The target was a DUF302 domain-containing protein from Thermococcus.

Target sequence: MIEARLVFNGSFDEAEAKVKEALPQAGFAVVWEQDFTAVVKNKLGIDMPKYKTLGLCNAKIFYELWKRNEEIGMVAPCHLLLYEDRGKVHAKMAVPDEFWDEEVLAEPFNRVVELLKQIGFN

Starting minibinder sequence: MEYLSFDEVEQWFKDTGLADIVGNNLKTYKDFKAKAKKASGEERAAYLFYAQMTLDGLNFQYDLFLN

Structure prediction before any mutation:
Amino acid sequence: MIEARLVFNGSFDEAEAKVKEALPQAGFAVVWEQDFTAVVKNKLGIDMPKYKTLGLCNAKIFYELWKRNEEIGMVAPCHLLLYEDRGKVHAKMAVPDEFWDEEVLAEPFNRVVELLKQIGFN
Amino acid sequence: MEYLSFDEVEQWFKDTGLADIVGNNLKTYKDFKAKAKKASGEERAAYLFYAQMTLDGLNFQYDLFLN
């Protein structure tokens, strides 16, 4: 498992807004989001802490991965997890070793990590 | 397992009172479609690809709320 785990000391809304603004400018489309806090409240009536996933994609990177492994759609778009725990906001990404392609993914994965650091994650 | 067009899935979320939960994804789809209209070549193809991924996500959410 190739992983990144970073922490933001501001509000969830501030962290989310910064992430959503910065990623597209660096060539990573945010193609969808899933607000699990809202879903769990609606389906179960349970209040859970802020917990959201964002789907990140670059079409050229996706195509390069697909040419090398037709099953890449099992783990693409890459998920960026944002969640609140004990007054901090966590950003996490992971790629299973089975799907890690060093030649294609090392630079863009590190670029997302550096972008997150630039906007205040550490 | 029904796969809905954007117009169908947007209307379903509006009719069921769930549009606020998925509202960012509804906007995201429209934004990518608008960008595609202004683009050409590979850039247009990328925006259409992103719009399709957003619609797939909206259909996933649709299936989630049906259960």
């Amino acid at each position: 498992m190739i992983e990144a785990r970073l922490v933001f000391n501001g509000s969830f809304d501030e962290a989310e807004a910064k992430v959503k603004e910065a990623l597209p400018q660096a060539g990573f489309a945010v193609v969808w989001e899933q607000d699990f806090t809202a879903v769990v409240k609606n389906k179960l009536g349970i209040d859970m802490p802020k917990y959201k996933t964002l789907g990140l994609c670059n079409a050229k990177i996706f195509y390069e991965l697909w040419k090398r492994n037709e099953e890449i759609g099992m783990v693409a778009p890459c998920h960026l997890l944002l969640y609140e725990d004990r007054g901090k906001v966590h950003a996490k990404m992971a790629v299973p070793d089975e799907f890690w392609d060093e030649e294609v993914l090392a630079e863009p994965f590190n670029r997302v990590v550096e972008l997150l650091k630039q906007i205040g994650f550490n | 397992m029904e796969y809905l067009s954007f117009d169908e899935v947007e209307q379903w979320f509006k009719d069921t009172g769930l549009a606020d939960i998925v509202g960012n994804n509804l906007k995201t789809y429209k934004d990518f479609k608008a960008k595609a209209k202004k683009a050409s070549g590979e850039e247009r193809a990328a925006y259409l690809f992103y719009a399709q991924m957003t619609l797939d996500g909206l259909n996933f959410q649709y299936d989630l709320f049906l259960n």

Every structure and outcome here is a computed prediction, and none was measured in the laboratory.

Let's begin with Tyr50→Trp, in the binder's third helix. The tyrosine lay against the target's Ala29, Val31, Cys57, Asn58 and Ala59, and hydrogen-bonded to the Ala59 backbone. The resulting mutant was predicted to be a looser binder than the starting sequence, which remained our working design. It could not be placed reliably on the target, perhaps because the larger ring fitted this site poorly.

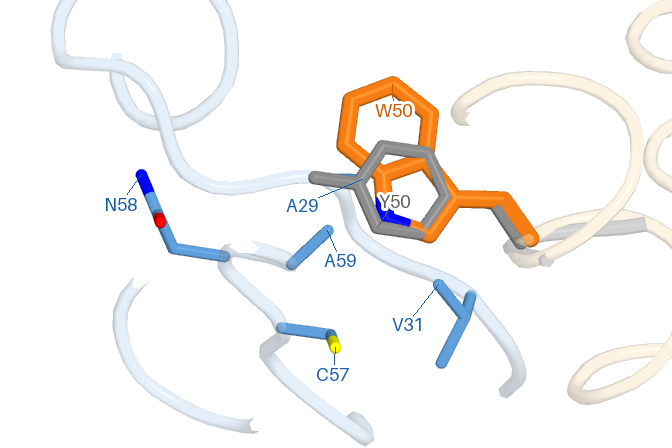
Tyr50→Trp, with the old side chain in gray, the new one in orange, and target residues Ala29, Val31, Cys57, Asn58 and Ala59 in blue. Dashes in these pictures mark polar contacts in a single prediction; only those that persist from model to model count as bonds in the text.

Next came Phe49→Arg/Tyr50→Phe, which changed the same tyrosine and its neighbor, a phenylalanine resting on the target's Ala59 and Phe62. The predicted outcome for engagement of the target was a loss. No dependable binding arrangement emerged. Putting a charge on a nonpolar patch could have hurt, as could removing the tyrosine's hydroxyl.

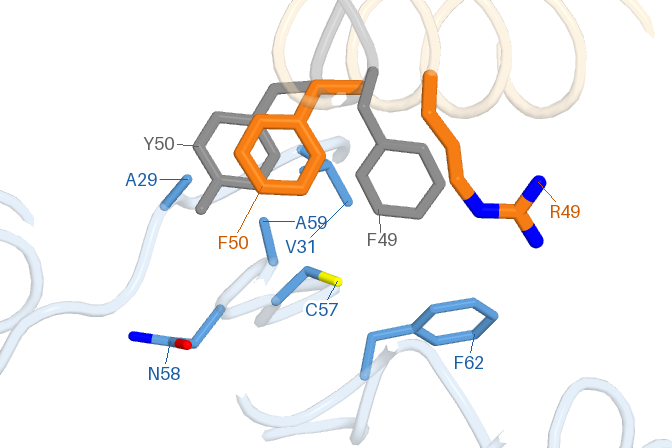
Phe49→Arg/Tyr50→Phe beside target residues Ala29, Val31, Cys57, Asn58, Ala59 and Phe62.

Tyr50→Phe/Met53→Ser/Gln61→Met again replaced the tyrosine. The binder's Met53 had touched the target's Val31, Cys57 and Pro77, and its Gln61 had hydrogen-bonded to target Gln34. For predicted binding, this was a probable wash, and it was not kept. Phe50 lost Asn58 and the hydrogen bond, Ser53 reached only Val31, and Met61 lay on target Gln34 and Val39. New contacts, including binder Phe60 against target Gln34 and Phe36, may have offset the losses.

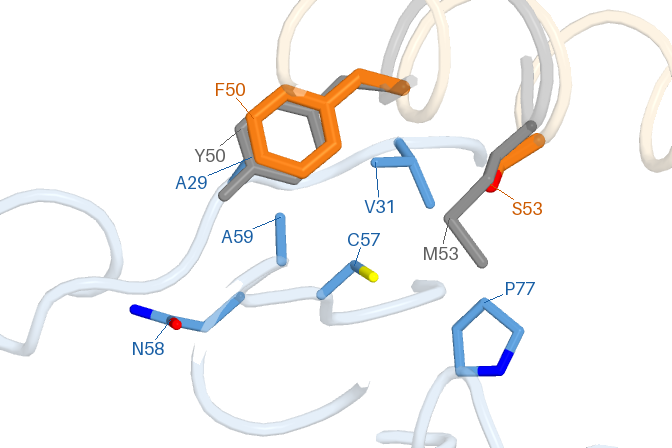
Tyr50→Phe/Met53→Ser with target residues Ala29, Val31, Cys57, Asn58, Ala59 and Pro77.

Now consider Ala46→Leu/Gln61→His/Asn67→Asp. On the target, the alanine had grazed Ala59, the glutamine had bonded to Gln34, and the asparagine's backbone had hydrogen-bonded to Lys43. Predicted affinity was compromised. With no trustworthy picture of the complex, the contacts could not tell us which mutation was responsible.

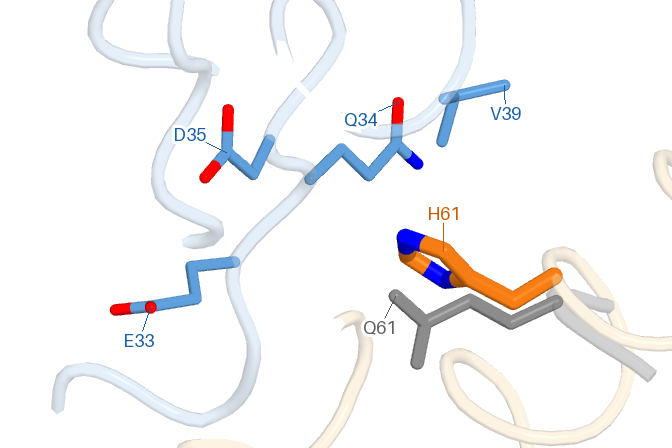
Gln61→His near target residues Glu33, Gln34, Asp35 and Val39.

Phe49→Glu/Phe65→Leu replaced two rings, the first against the target's Ala59 and Phe62, the second against its Val39, Asn42 and Lys43. Once these mutations were introduced, the design became a weaker binder in the prediction. Its position on the target was uncertain. A charge at binder position 49 was again a plausible culprit, though it had not been tested alone.

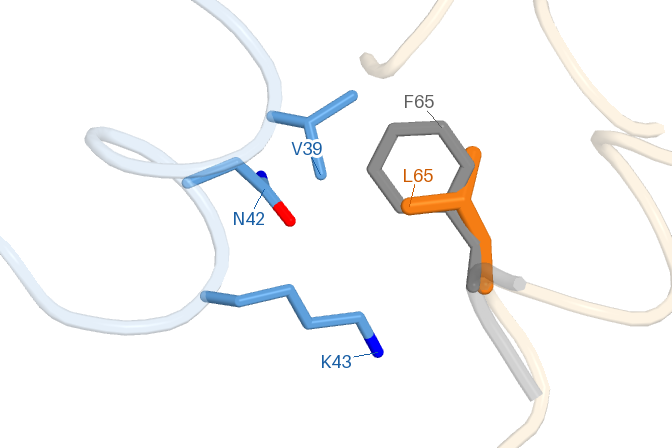
Phe65→Leu beside target residues Val39, Asn42 and Lys43.

The next mutation was Met53→Glu, at the methionine lying on the target's Val31, Cys57 and Pro77. The result was a tighter predicted binder, and it became the working design. Glu53 kept Val31 and Pro77 but let go of Cys57, which binder Phe49 now touched, while binder Phe60 reached target Gln34. Glutamate's methylene groups can still pack while its charged tip seeks water. That, or the neighbors' adjustment, may have helped; no new salt bridge appeared to explain the gain.

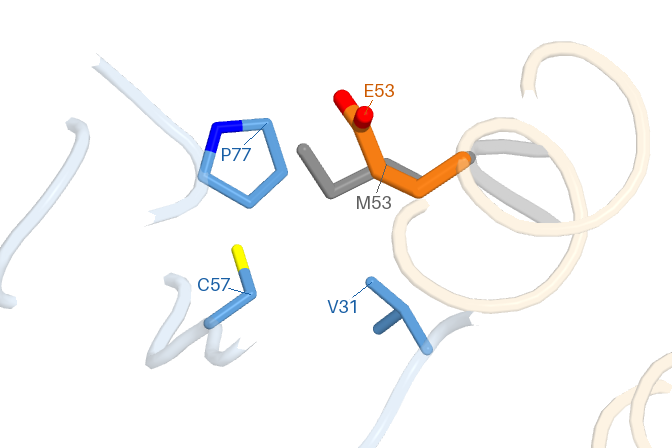
Met53→Glu with target residues Val31, Cys57 and Pro77.

On that background came Phe65→Leu/Leu66→Lys. The phenylalanine had covered the target's Val39, Asn42 and Lys43, with a backbone hydrogen bond to that lysine, which the leucine only brushed. The computed outcome for engagement was no change, so the working design stood. Leu65 touched the same three residues without the hydrogen bond, and Lys66 stayed peripheral. A smaller hydrophobic side chain apparently sufficed here.

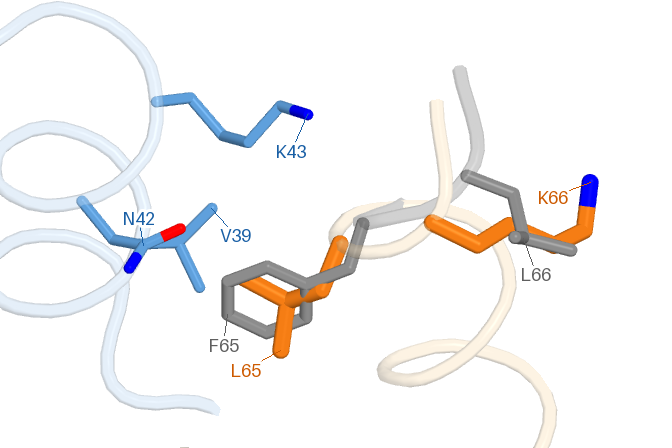
Phe65→Leu/Leu66→Lys near target residues Val39, Asn42 and Lys43.

Tyr50→Trp then returned, this time alongside Glu53. The tyrosine still occupied its site between the target's Val31 and Ala59, hydrogen bond intact. The modelled effect on binding was a severe impairment. Again the mutant found no convincing placement, suggesting that the change at position 53 had not made room for tryptophan.

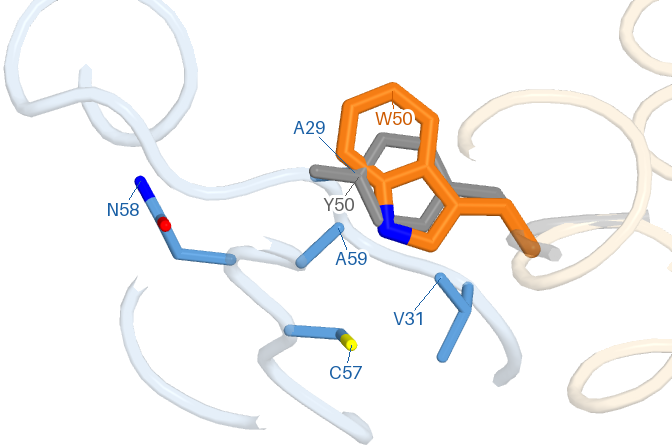
Tyr50→Trp among target residues Ala29, Val31, Cys57, Asn58 and Ala59.

Leu18→Asn/Tyr50→Phe/Gly57→Lys altered that tyrosine, a second-helix leucine that skimmed target Asn42, and a glycine whose backbone hydrogen-bonded to target Gln34. Expected affinity was badly compromised. Asn18 bonded to Asn42, and Lys57 lay along target Trp32 and Gln34, but Phe50 lost target Asn58 and the bond to Ala59. The binder's Phe49 and Phe60 also slipped off Ala59 and Gln34, respectively. These losses may have outweighed the gains, though no single mutation could be blamed.

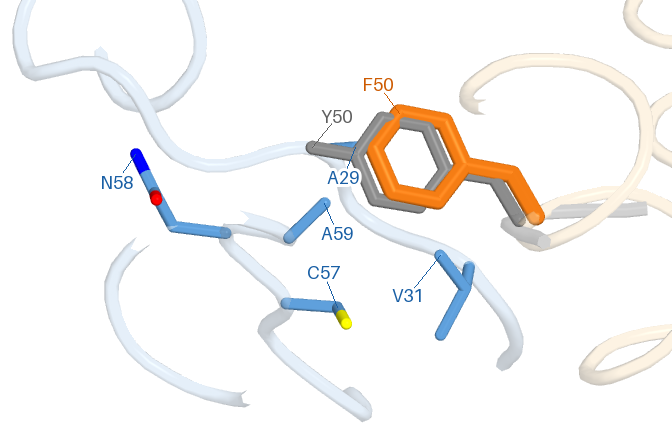
Tyr50→Phe beside target residues Ala29, Val31, Cys57, Asn58 and Ala59.

What about Glu53→Ile, at the glutamate touching the target's Val31 and Pro77? With isoleucine in place, the design became a weaker predicted binder. Ile53 met Val31 and target Cys57 but missed Pro77. Farther along the binder, Phe60 lost target Gln34, and Phe65 lost target Val39 and its bond to Lys43. The branched side chain may have shifted how the helix sat.

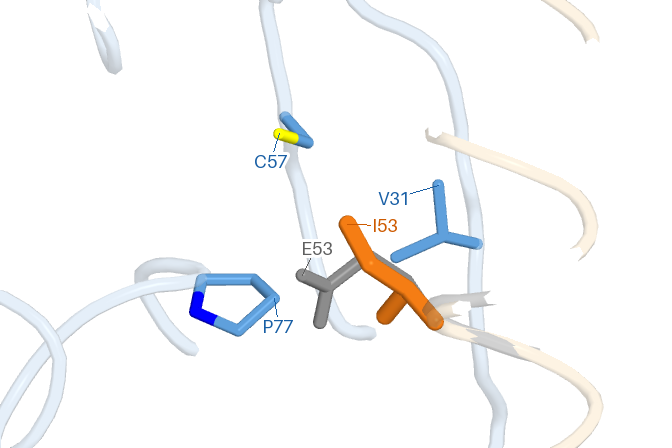
Glu53→Ile with target residues Val31, Cys57 and Pro77.

Then we had Phe49→Met/Gly57→Met. The phenylalanine had contacted the target's Cys57, Ala59 and Phe62, while the glycine offered only its backbone bond to target Gln34. This mutant was modelled as a tighter binder than the working design, and replaced it. Met49 retained Ala59 and Phe62, Met57 stretched across target Trp32 and Gln34, and binder Leu64 gained a backbone bond to target Lys43. Filling the space beside the tryptophan with a flexible, nonpolar chain was an attractive explanation, but either methionine could have contributed.

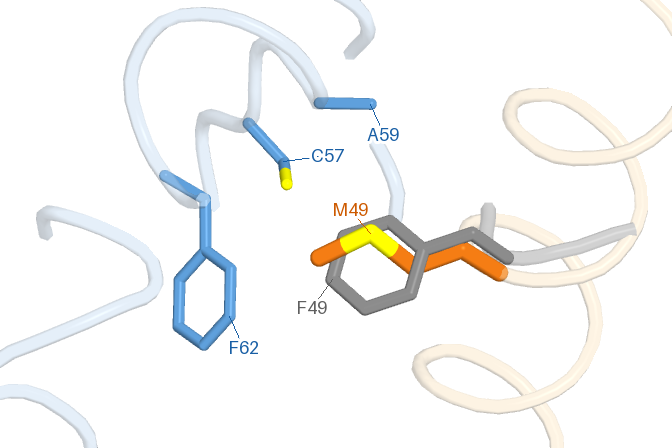
Phe49→Met beside target residues Cys57, Ala59 and Phe62.

In Gly23→Ala/Tyr62→Arg/Leu64→Gln, only the leucine had consistently touched the target, resting on Val39 and bonding through its backbone to Lys43. The predicted outcome for engagement was an improvement, and all three mutations were carried forward. Ala23 and Arg62 made no lasting target contact, and Gln64 kept only the backbone bond. The contacts did not explain this gain. Alanine's preference for helices, or a more polar surface, might have benefited the binder itself.

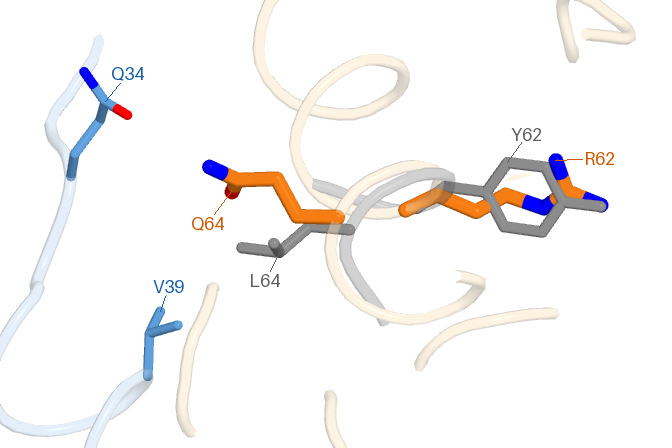
Tyr62→Arg/Leu64→Gln with target residues Gln34 and Val39.

Asn24→Asp/Ala46→Val/Phe65→Tyr changed an asparagine hydrogen-bonded to target Glu33, the alanine grazing target Ala59, and the ring on target Val39, Asn42 and Lys43. The prediction for binding was a probable impairment, and a large one. Asp24 formed a salt bridge with target Lys20, but also sat near the target's Glu16 and Glu33. Val46 pressed on Ala59, Tyr65 lost Asn42, and binder Phe32 and Tyr50 lost target Ala29 and Asn58, respectively. Repulsion between the acids was a reasonable suspect, although the added bulk elsewhere could also have mattered.

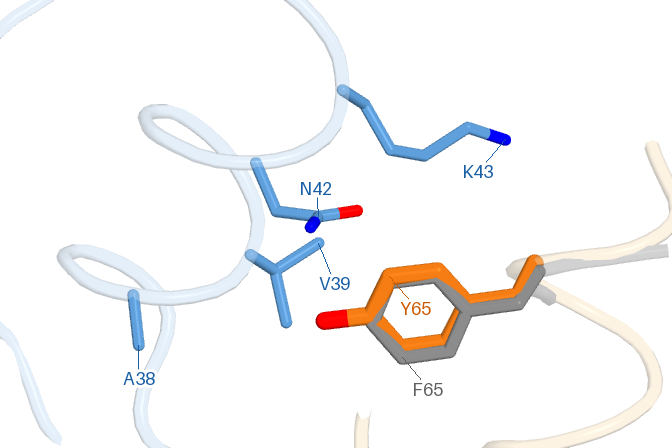
Phe65→Tyr near target residues Ala38, Val39, Asn42 and Lys43.

Tyr50→Trp/Phe60→Glu/Asn67→Trp replaced the tyrosine bonded to target Ala59, plus two residues that by now only skimmed target Gln34 and Lys43. Computed affinity was heavily compromised. Trp50 touched the target's Ala29, Val31 and Cys57 but lost Asn58 and Ala59, and binder Phe32 came off Ala29. Glu60 had no persistent partner, and Trp67 remained marginal. Given the earlier single mutants, tryptophan at position 50 probably accounted for much of the damage.

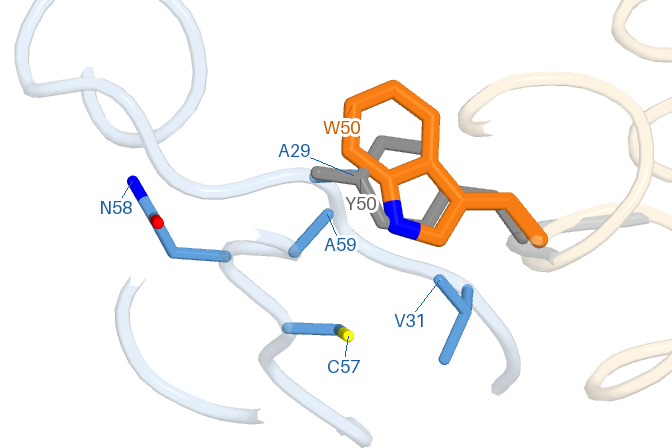
Tyr50→Trp with target residues Ala29, Val31, Cys57, Asn58 and Ala59.

Phe60→Leu changed just the ring that brushed target Gln34. Once it was introduced, predicted binding became neither tighter nor weaker, and the working design kept its phenylalanine. Leu60 made no regular contact, so that glancing touch had probably been worth little.

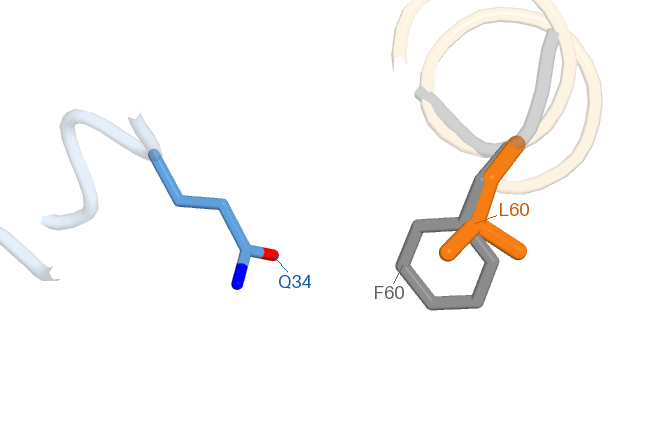
Phe60→Leu near target residue Gln34.

Next was Gln64→Gly, at the residue whose backbone hydrogen-bonded to target Lys43. The mutant was predicted to bind about as tightly as the working design, and was not adopted. Glycine made the same bond, which presumably needed no side chain.

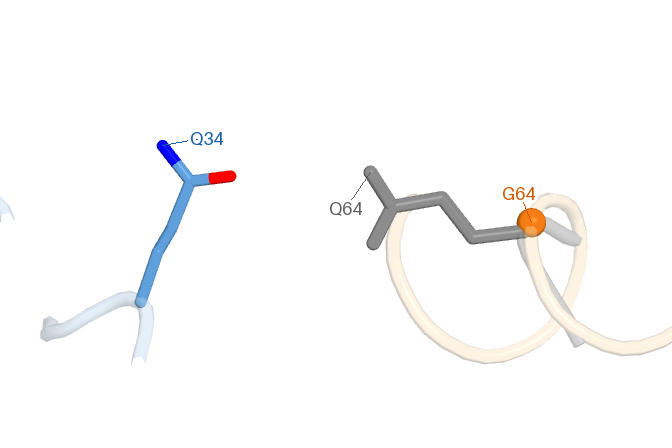
Gln64→Gly with target residue Gln34.

Tyr50→Met put a flexible chain in place of the ring that spanned the target's Ala29, Val31, Cys57, Asn58 and Ala59. The modelled outcome for engagement was a large loss. Met50 reached only Ala29 and Val31, and the hydrogen bond was gone. Being hydrophobic was apparently not enough at this site.

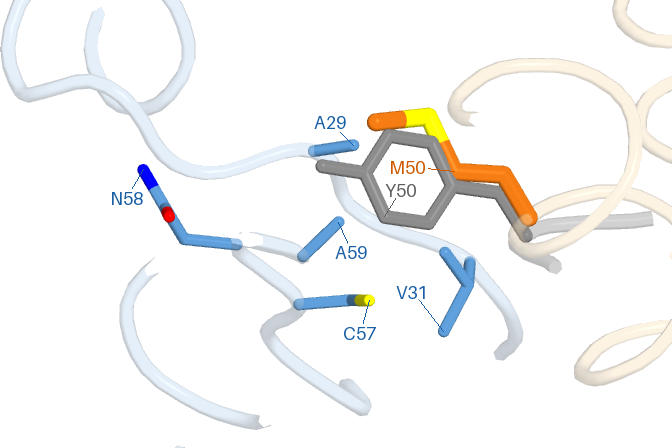
Tyr50→Met among target residues Ala29, Val31, Cys57, Asn58 and Ala59.

Asp31→Glu lengthened an acid in the binder's second helix that had no stable contact with the target. For predicted binding it was a probable wash, and the aspartate stayed. The glutamate found no target partner either, consistent with a conservative change outside the interface.

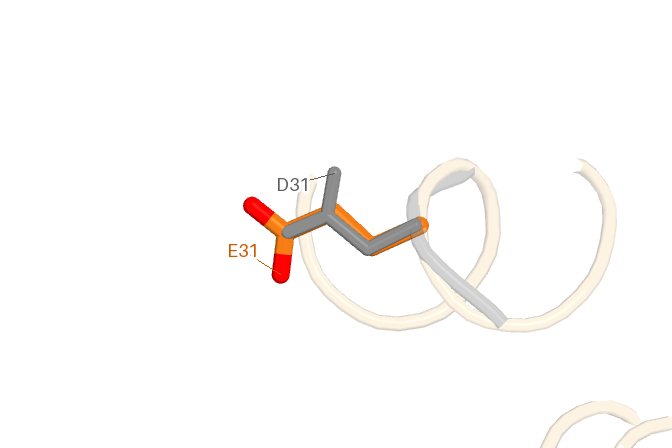
Asp31→Glu, with no target residue near enough to be drawn.

Tyr50→Phe/Phe65→Leu altered the tyrosine bonded to target Ala59 and the ring covering target Val39, Asn42 and Lys43. Predicted affinity was compromised. Phe50 lost the hydrogen bond and target Asn58, while Leu65 lost Asn42 but gained a backbone bond to Lys43. Elsewhere on the binder, Gln64 lost its own bond to that lysine, and Phe32 left target Ala29. Each mutation had appeared in an earlier neutral mutant, so their cost may have depended on the surrounding sequence.

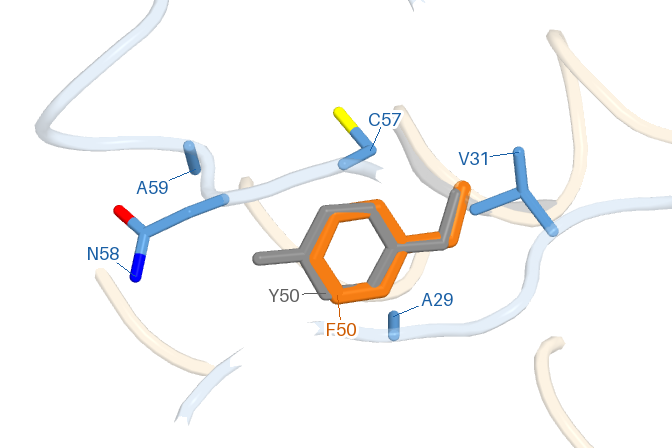
Tyr50→Phe with target residues Ala29, Val31, Cys57, Asn58 and Ala59.

That left us with Gly23→Ala/Phe49→Met/Met53→Glu/Gly57→Met/Tyr62→Arg/Leu64→Gln as the best design overall. It was predicted to bind far better than the starting minibinder, and its interface was modelled with confidence.

Final sequence: MEYLSFDEVEQWFKDTGLADIVANNLKTYKDFKAKAKKASGEERAAYLMYAQETLDMLNFQRDQFLN

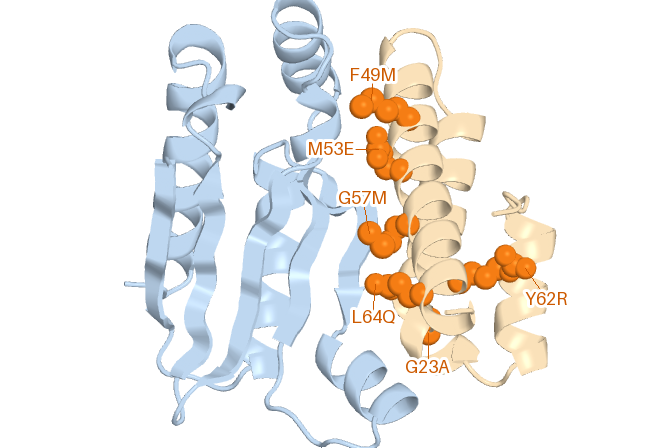
The whole final complex, with the target in pale blue, the binder in pale orange, and side chains that differ from the start as orange spheres.

So what did this target want from a binder? Above all, the predictions favored tyrosine at binder position 50, covering the target's Ala29, Val31 and Cys57 through Ala59 while hydrogen-bonding to the Ala59 backbone. Around it they favored glutamate at 53, against target Val31 and Pro77, over methionine or isoleucine. They also favored methionines at 49 and 57, introduced as a pair, one against target Ala59 and Phe62 and the other against target Trp32 and Gln34. Binder position 65 suited a hydrophobic side chain on target Val39, Asn42 and Lys43, with phenylalanine the safest choice.

The rest of the modelled interface used the binder's Ile21 on target Ala38 and Asn42, and its Thr28 and Phe32 around target Val31. Polar residues supplied hydrogen bonds, from binder Asn24 and Asn25 to target Glu33, and from binder Thr54 to the backbone of target Val31. Binder positions 31, 60 and 64 tolerated the single mutations tried there.

The predictions argued most clearly against tryptophan or methionine at position 50, and mutants with phenylalanine there at best broke even. More tentatively, because these came with other mutations, they argued against a charge at 49, lysine at 57, and an acid at 24 beside the target's glutamates.